# Reading the interface between a nanobody and a DUF2272 protein

The target was a DUF2272 domain-containing protein from Alphaproteobacteria, possibly one domain of a longer chain, and the binder was a nanobody. All structures and outcomes here come from computer predictions evaluated at the interface, with nothing measured.

Target sequence: MPHTERARLARPSRSRQGSASFAGSCPHLSLTPRRMPCSCAQMNEIAARLVAVATREWESFRRTTRRIDDSWHLGANLDEPPFTQRIGDYWDAVGRPTWDGLTPEPWSAAFISWCFTEAGAGDAFWGDETHSVYVDRIRRHDGMSERLTLHDPALIAPRVGDLIWNSRGENDPPASYANALAQLDAGRFFDSHVDVVVAVEGGVCSSIGGNVWFQKVGGSVTRSDWRLDGEGRLADDRKVWIGVIRNEL

Starting nanobody: QVQLVESGGGLVQAGGSLRLSCAASGSFDGIFVTGWYRQAPGKERELVAAIRSDGTIDYADSVKGRFTISRDNAKNTVYLQMNSLKPEDTAVYYCNFIIPYGYDDYGRMERYWGKGTPVTVSS

This is the structural model for those sequences.
């Protein structure tokens, strides 16, 4: 069960540093610059840590990168021993402690769920081995923080720390945001993919996800570049975009 | 569809040797992992030896120094040379291939098993 506690013992240094103040958030309206800014006036701490965690994993997997022109740099592969075992850590975060990178199941949702755990999300994120299961929890706020919200990608531009959600597969994949919601309303979960947005610049959204394959070589933790339109919204036709998850944690 | 054909098992006295072979046939573009597992009566199936696409080899501790895994990529065949056999090596030996499969950039793997070849080591 992924509540706060998988890494309670494993992350005291981060948790302690991130929660050091009990004095409340912004009771003092001082003009002096010597006070530390209230966390409500700064960037979202969990979102920033999520980006850092995903980036660290990408670097550890030797930076597999899918560029805007669809050319690739290839790093580590899921069948290389240290990375096979690392993927086992992702599976452990979703209740599969005996699975690893050679288990014939897609591990991208396990990777995202693990990243939230390592970022210290605790009870704010209830992960799953299936993306559409935890996205349904997000949209219904079922065991999920209200600071995670699902939006139509045609109506919102992704930001660093957000999640981007695309359709995949051959079994009646959702054709749109509306179709994805209609399927979830009918109780149907489906194959899909989620990445963490790690950069938005120059009309390009860069994101990191797990189990992203170059052809049949095998899967890695991969950074991908996606085209944005003139309003900063996902416009890359290599994917069918079915959601943006705004992350304000 | 991939088919695995095993050979080389049998009865051998302790201290003896056997060589197992496993050939894969069918349509596939590559192999992530090939290896050997074994299952003794009343026991769970356990890894014996595996060789990865990059040539990295893993052995179970119980067989290190006695067993050698090798492959012939041109024939899609994996071998297990078993020397200094002991009665505790008695088991059904299964070859295993993990093969990439997919139709998009979120590919899949499939795991294929042979039907098994019995090895009996008498004392």
């Amino acid at each position: 069960m992924p509540h706060t506690e998988r890494a309670r013992l494993a992350r005291p240094s981060r948790s302690r540093q991130g929660s050091a103040s009990f004095a409340g958030s912004c009771p003092h309206l001082s003009l002096t610059p010597r006070r530390m800014p209230c966390s409500c006036a700064q960037m979202n701490e969990i979102a920033a840590r999520l980006v850092a965690v995903a980036t660290r994993e990408w670097e550890s997997f030797r930076r597999t990168t899918r560029r805007i022109d669809d050319s690739w740099h290839l790093g580590a592969n899921l069948d290389e021993p240290p990375f096979t075992q690392r993927i086992g850590d992702y599976w452990d975060a979703v209740g599969r402690p005996t699975w690893d990178g050679l288990t014939p199941e897609p591990w991208s949702a396990a990777f995202i769920s693990w990243c939230f755990t390592e970022a210290g999300a605790g009870d704010a994120f209830w992960g799953d081995e299936t993306h559409s299961v935890y996205v349904d929890r997000i949209r219904r706020h079922d065991g999920m923080s209200e600071r995670l919200t699902l939006h139509d990608p045609a109506l919102i531009a992704p930001r660093v720390g957000d999640l981007i959600w695309n359709s995949r597969g051959e079994n009646d994949p959702p054709a749109s945001y509306a179709n994805a919601l209609a399927q979830l309303d009918a109780g149907r979960f489906f194959d899909s993919h989620v990445d963490v947005v790690v950069a938005v610049e120059g009309g390009v959204c860069s994101s990191i996800g797990g189990n992203v394959w170059f052809q049949k070589v095998g899967g890695s933790v991969t950074r991908s570049d996606w085209r944005l339109d003139g309003e900063g919204r996902l416009a890359d036709d290599r994917k069918v975009w079915i959601g943006v998850i705004r992350n304000e944690l | 569809q991939v088919q695995l054909v095993e050979s080389g098992g049998g009865l051998v006295q302790a201290g003896g040797s056997l060589r197992l072979s496993c050939a894969a046939s069918g349509s596939f573009d590559g192999i992530f992992v090939t290896g050997w597992y074994r299952q003794a009566p009343g026991k769970e199936r356990e890894l014996v030896a595996a060789i990865r696409s990059d040539g990295t080899i893993d052995y179970a501790d119980s067989v290190k120094g006695r067993f050698t895994i090798s492959r012939d990529n041109a024939k899609n065949t994996v071998y297990l040379q078993m020397n200094s056999l002991k009665p505790e090596d008695t088991a059904v030996y299964y070859c295993n291939f993990i093969i990439p499969y997919g139709y998009d950039d979120y590919g899949r793997m499939e795991r294929y098993w042979g039907k098994g070849t019995p090895v009996t080591v008498s004392s």

The site consisted mostly of target loops, including L78 to E80, G101 to P104 and the stretch from W213 to G218, with charged R66, R168 and K239 also taking part. Numbering runs sequentially along each chain, without an antibody scheme. Each mutant was built on the best design so far, called the working design, and compared with it.

## 1. Positions 33 and 54

The mutations were V to L at position 33 in CDR1 and D to G at position 54 in CDR2. The valine had rested against target L102, while the aspartate only grazed target E80.

Computed binding went up, and this became the working design. The leucine merely brushed L102 and the glycine brushed target D79, but binder R52 gained a hydrogen bond to target T84. Removing a negative charge beside an acidic loop may have helped, though neither mutation was tested alone.

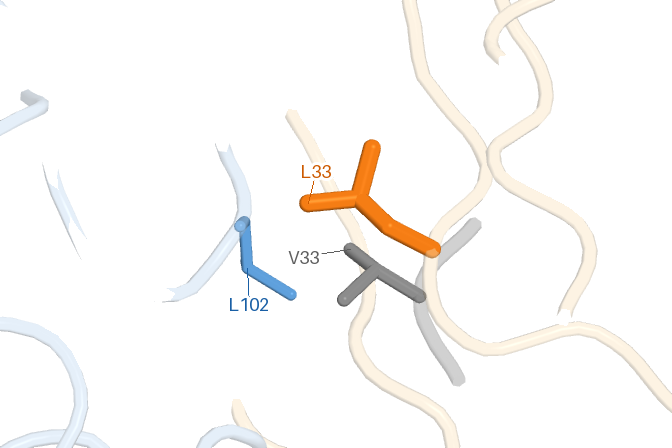
V to L at position 33 near target L102, with the old side chain gray, the new one orange and the target blue. These views use one predicted model apiece and draw its polar contacts as dashes; the text follows the consensus of the predictions, so the two can differ.

## 2. Positions 52 and 98

This mutant combined R to T at position 52 in CDR2 with I to V at position 98 in CDR3. The arginine had lain against target P81 and hydrogen-bonded to T84; the isoleucine had faint contact with target L102.

It scored far below the working design and was dropped. The threonine touched target D79 and L102 but reached neither P81 nor T84, and the valine skimmed target P104. Losing the arginine's reach seemed the likelier cause.

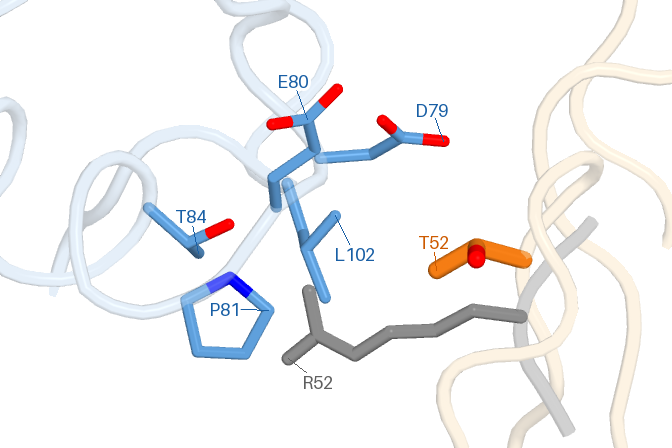
R to T at position 52, with target D79, P81, T84 and L102.

## 3. Positions 30 and 56

Next came G to N at position 30 in CDR1 and T to A at position 56 in CDR2. The glycine had no lasting contact, and the threonine sat against target P81.

The model found this mutant more likely to bind, so both mutations were kept. The asparagine hydrogen-bonded to the backbone of target K216, while alanine was enough to maintain the P81 contact. Binder R52 also picked up the target's D79 backbone and L102. These added contacts plausibly explained the gain, though the credit could not be divided.

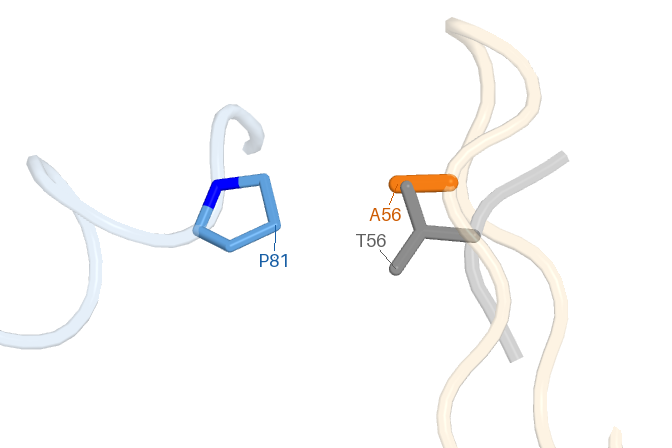
T to A at position 56 beside target P81.

## 4. Position 34

The single mutation was T to M at position 34 in CDR1, where the threonine had made no consistent contact with the target.

It was expected to enhance affinity and joined the working design. The methionine made no consistent contact either, but binder R52 gained a salt bridge with target D79. Any benefit was presumably indirect, perhaps through the positioning of neighboring binder loops.

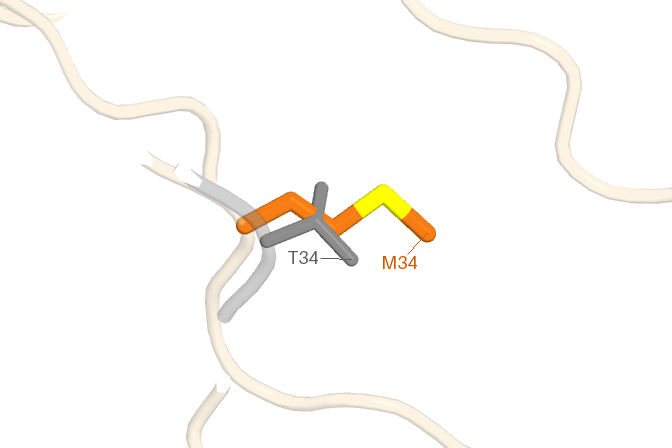
T to M at position 34, with no target residue near enough to draw.

## 5. Positions 101 and 105

Two CDR3 residues changed: Y to Q at position 101 and D to V at position 105. The tyrosine had grazed target K216. The aspartate had formed salt bridges with target R66 and K239, plus a backbone-to-backbone hydrogen bond with W213.

Computed binding fell steeply, and the mutant was discarded. The valine kept the backbone bond and touched target W72, but both salt bridges vanished, as did binder R52's bridge to target D79. The glutamine had no stable contact. Leaving two positive target residues without their acidic partner was probably the main cost.

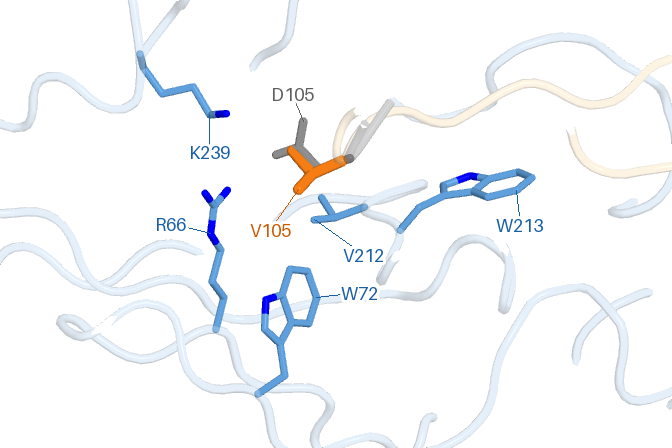
D to V at position 105, with target R66, W72, W213 and K239.

## 6. Positions 53 and 102

Here the mutations were S to R at position 53 in CDR2 and G to P at position 102 in CDR3. The serine had hydrogen-bonded to target D79, and the glycine had lightly touched target K216.

The pair scored below the working design and was not kept. The new arginine formed a salt bridge with D79 and bonded to the target backbone at K216 and V217, while the proline met Q215 and K216. However, binder R52 lost its own D79 bridge, and binder F32 lost target L102 and G218. The new contacts may have come at the expense of better ones.

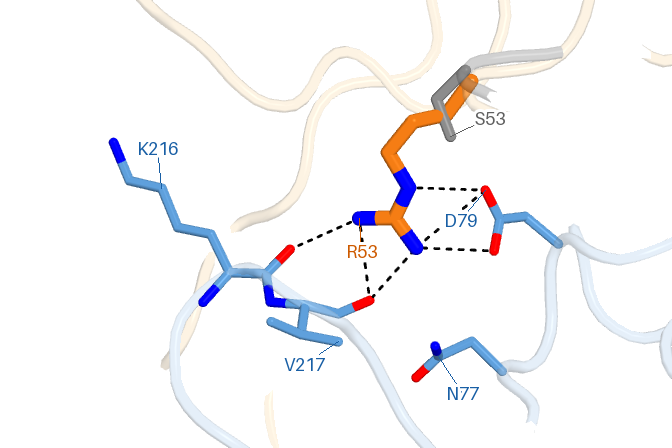
S to R at position 53, with target D79, K216 and V217.

## 7. Positions 29 and 107

This mutant carried D to E at position 29 in CDR1 and G to Y at position 107 in CDR3. The aspartate had a salt bridge with target K216; the glycine just brushed target W213.

By the model, it was much less likely to bind, and it was set aside. The glutamate preserved the bridge, and the tyrosine lay against target W213, Q215 and K216. Binder R52 lost its D79 bridge and L102 contact. Bulk in place of glycine may have strained CDR3, but the contacts did not clearly explain so large a drop.

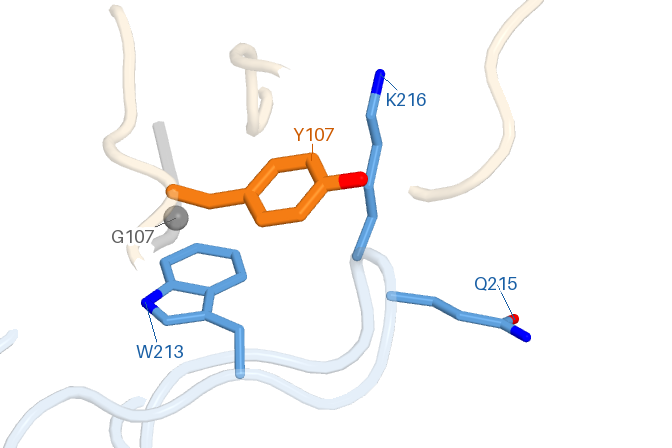
G to Y at position 107, with target W213, Q215 and K216.

## 8. Positions 106 and 107

The mutations were Y to L at position 106 and G to L at position 107, both in CDR3. The tyrosine had hydrogen-bonded to target N166 and K239 and nestled against R168 and H193. The glycine had only slight contact with target W213.

A large loss of affinity was predicted, so the working design stayed. The nanobody shifted, putting binder L106 against target G169 and E170, and binder L107 against W213. Binder D105 lost its bridge to target R66 and its W213 backbone bond. Leucine cannot reproduce tyrosine's side-chain hydrogen bonds, though replacing the glycine may also have disturbed the loop.

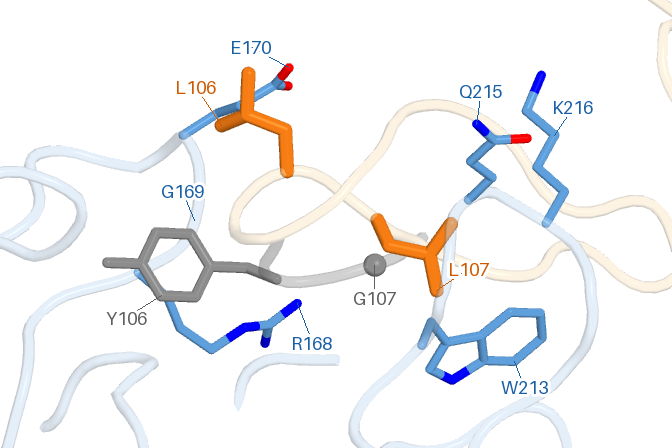
Y to L at position 106 and G to L at position 107, with the old binder overlaid on the new pose near target R168, G169, E170 and W213.

## 9. Positions 32 and 108

F to V at position 32 in CDR1 was paired with R to M at position 108 in CDR3. The phenylalanine had contacted target L78, D79, L102, W213, V217 and G218, whereas the arginine only skimmed W213.

Computed binding went down, and neither mutation was retained. The valine reached only D79, and the methionine touched target P106. Valine was probably too small to fill the ring's largely hydrophobic pocket.

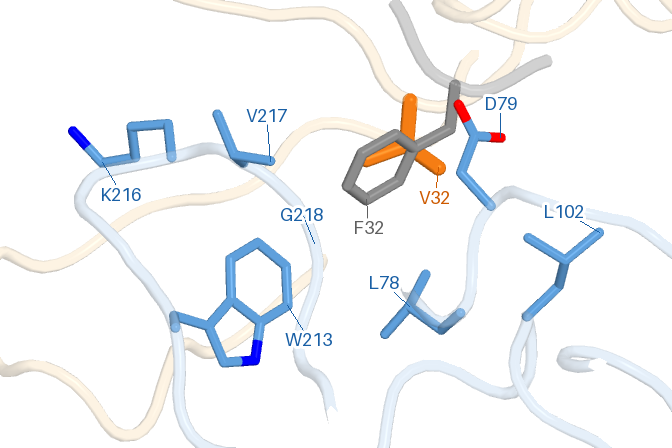
F to V at position 32, with target L78, D79, L102, W213 and V217.

## 10. Positions 100 and 105

This CDR3 mutant had P to W at position 100 and D to H at position 105. The proline had rested on target W213 and K216, and the aspartate had bridged target R66 and K239.

It scored well below the working design and was abandoned. The pose moved, with the tryptophan against target K216 and V217 and the histidine against W72, W213 and F214. As with valine at 105, new packing apparently could not replace the salt bridges, although the bulky tryptophan may have shared the blame.

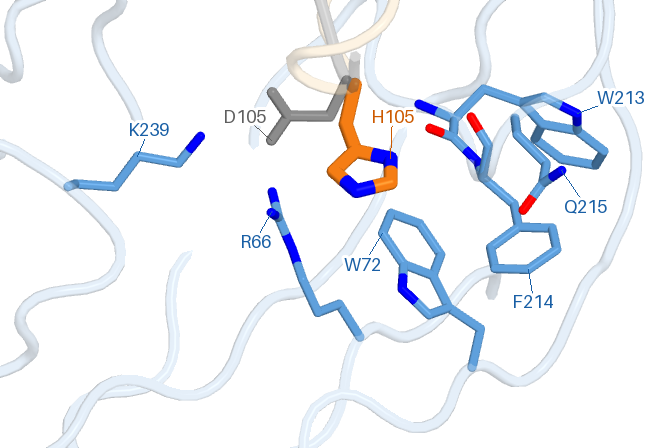
D to H at position 105, with target R66, W72, W213, F214 and K239.

## 11. Positions 52 and 100

The mutations were R to N at position 52 and P to N at position 100. The arginine had held target D79 by a salt bridge and a backbone hydrogen bond, and had also engaged P81, T84 and L102. The proline had lain against target W213 and K216.

The pair was expected to reduce affinity sharply and was rejected. Binder N52 retained only D79, without the salt bridge. Binder N100 still touched W213 and bonded to the K216 backbone. A short, neutral residue at 52 again looked costly, though losing proline's rigidity could have contributed.

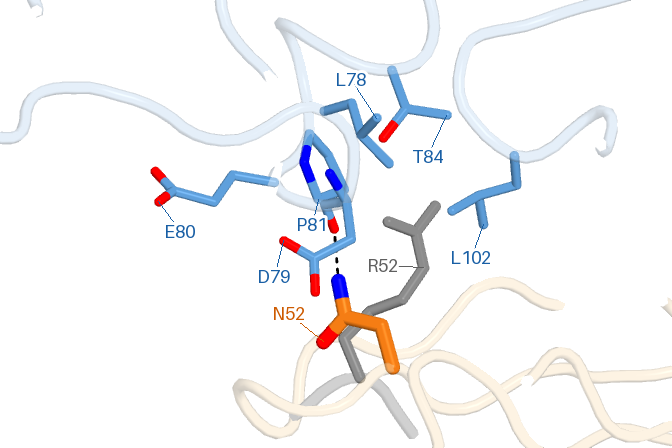
R to N at position 52, with target D79, P81, T84 and L102.

## 12. Position 103

The only mutation was Y to F at position 103 in CDR3. In the working design, this tyrosine had no persistent target contact.

Computed binding was essentially unchanged, so the tyrosine stayed. The phenylalanine leaned against target K216, but neither this contact nor the missing hydroxyl seemed to matter much.

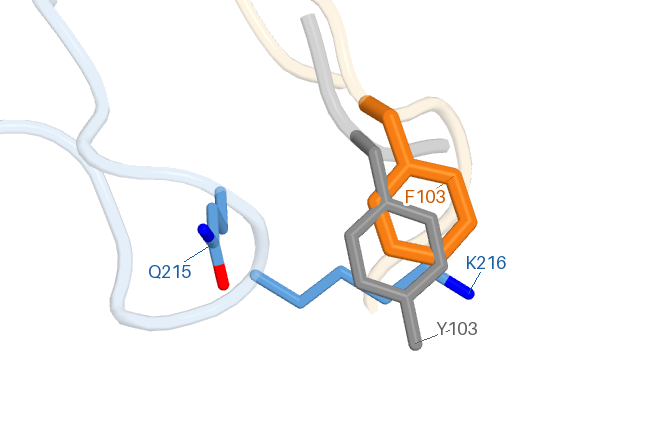
Y to F at position 103, with target Q215 and K216.

## 13. Position 52

R to I at position 52 was made alone, replacing the side chain that spanned target D79, P81, T84 and L102.

The model rated this mutant far less likely to bind, and the arginine was kept. Isoleucine touched D79 and L102 but made no polar bonds. This isolated the position's importance. Like threonine and asparagine, isoleucine lacked the length and positive charge that apparently suited this patch.

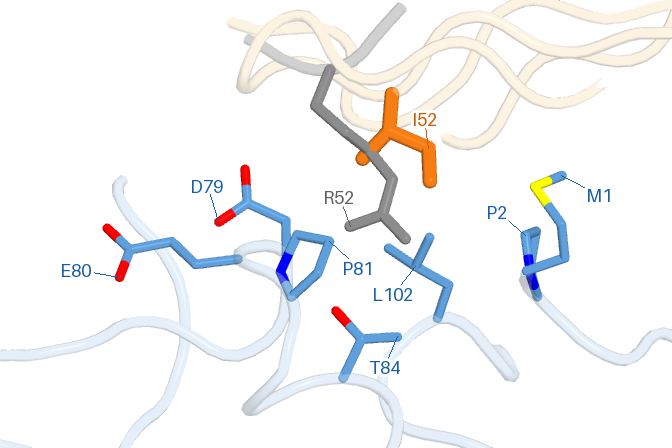
R to I at position 52, with target D79, P81, T84 and L102.

## 14. Positions 32 and 103

This mutant joined F to W at position 32 with Y to D at position 103. The phenylalanine had sat among target L78, D79, L102, W213, V217 and G218; the tyrosine had no regular partner.

Computed binding dropped heavily, leaving the working design in place. The tryptophan kept only L78 and L102, and binder R52 lost its bonds to target D79. The aspartate grazed target E170, a like charge. The larger ring probably fitted poorly, but charge repulsion could not be excluded.

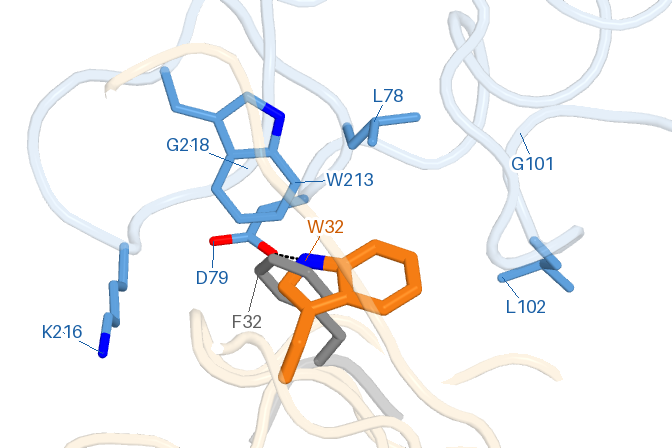
F to W at position 32, with target L78, D79, L102 and W213.

## 15. Position 32

F to N at position 32 was tested alone, removing the ring from between the target's L78, L102 and W213 loops.

The mutant scored far below the working design and was not adopted. The asparagine hydrogen-bonded to target D79 but lost the ring's other contacts. Binder D29 and R52 also lost their salt bridges to target K216 and D79. Together with the valine and tryptophan mutants, this suggested that the pocket needed both hydrophobicity and the right shape.

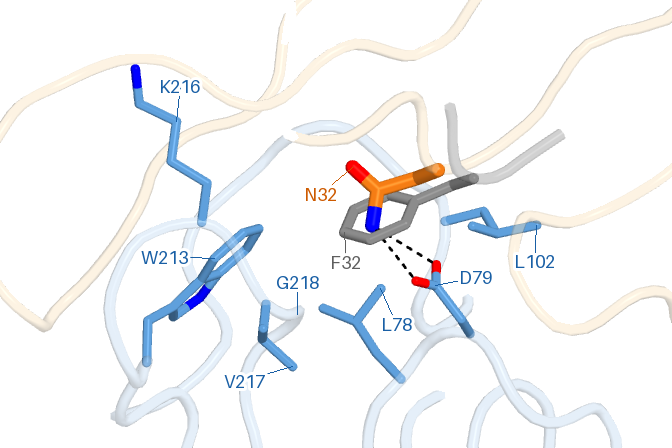
F to N at position 32, with target L78, D79, L102, W213 and V217.

## The best design

Mutant 4 was the best overall, scoring far above the start with a confidently predicted interface. It carried G to N at position 30, V to L at 33, T to M at 34, D to G at 54 and T to A at 56.

Final nanobody: QVQLVESGGGLVQAGGSLRLSCAASGSFDNIFLMGWYRQAPGKERELVAAIRSGGAIDYADSVKGRFTISRDNAKNTVYLQMNSLKPEDTAVYYCNFIIPYGYDDYGRMERYWGKGTPVTVSS

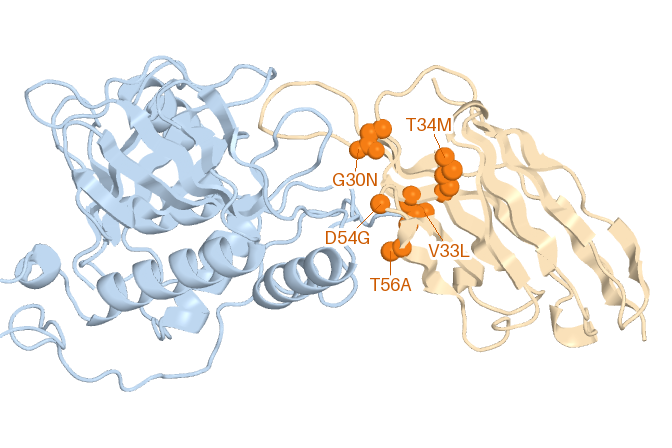
The final complex, with the target pale blue, the binder pale orange and the side chains that differ from the start as orange spheres.

## What this target wants

The predictions favored a phenylalanine-sized hydrophobic ring at binder position 32, among target L78, L102 and W213, and a long, positive arginine at 52, reaching target D79 and T84. Single mutations supported the importance of both positions.

They also favored an acid at binder position 105 for target R66 and K239, and a hydrogen-bonding aromatic at 106 for target N166 and K239, although that evidence came from double mutants. Binder D29 and N30 held target K216, while binder P100 and M109 flanked target W213.

The computed gains came from mutations around these anchors, including the indirect one at binder position 34. The predictions argued against shortening binder R52, resizing F32 or neutralizing D105 and, less certainly, against replacing P100 or adding bulk at G107. Extra contacts did not pay off when established ones were lost in exchange.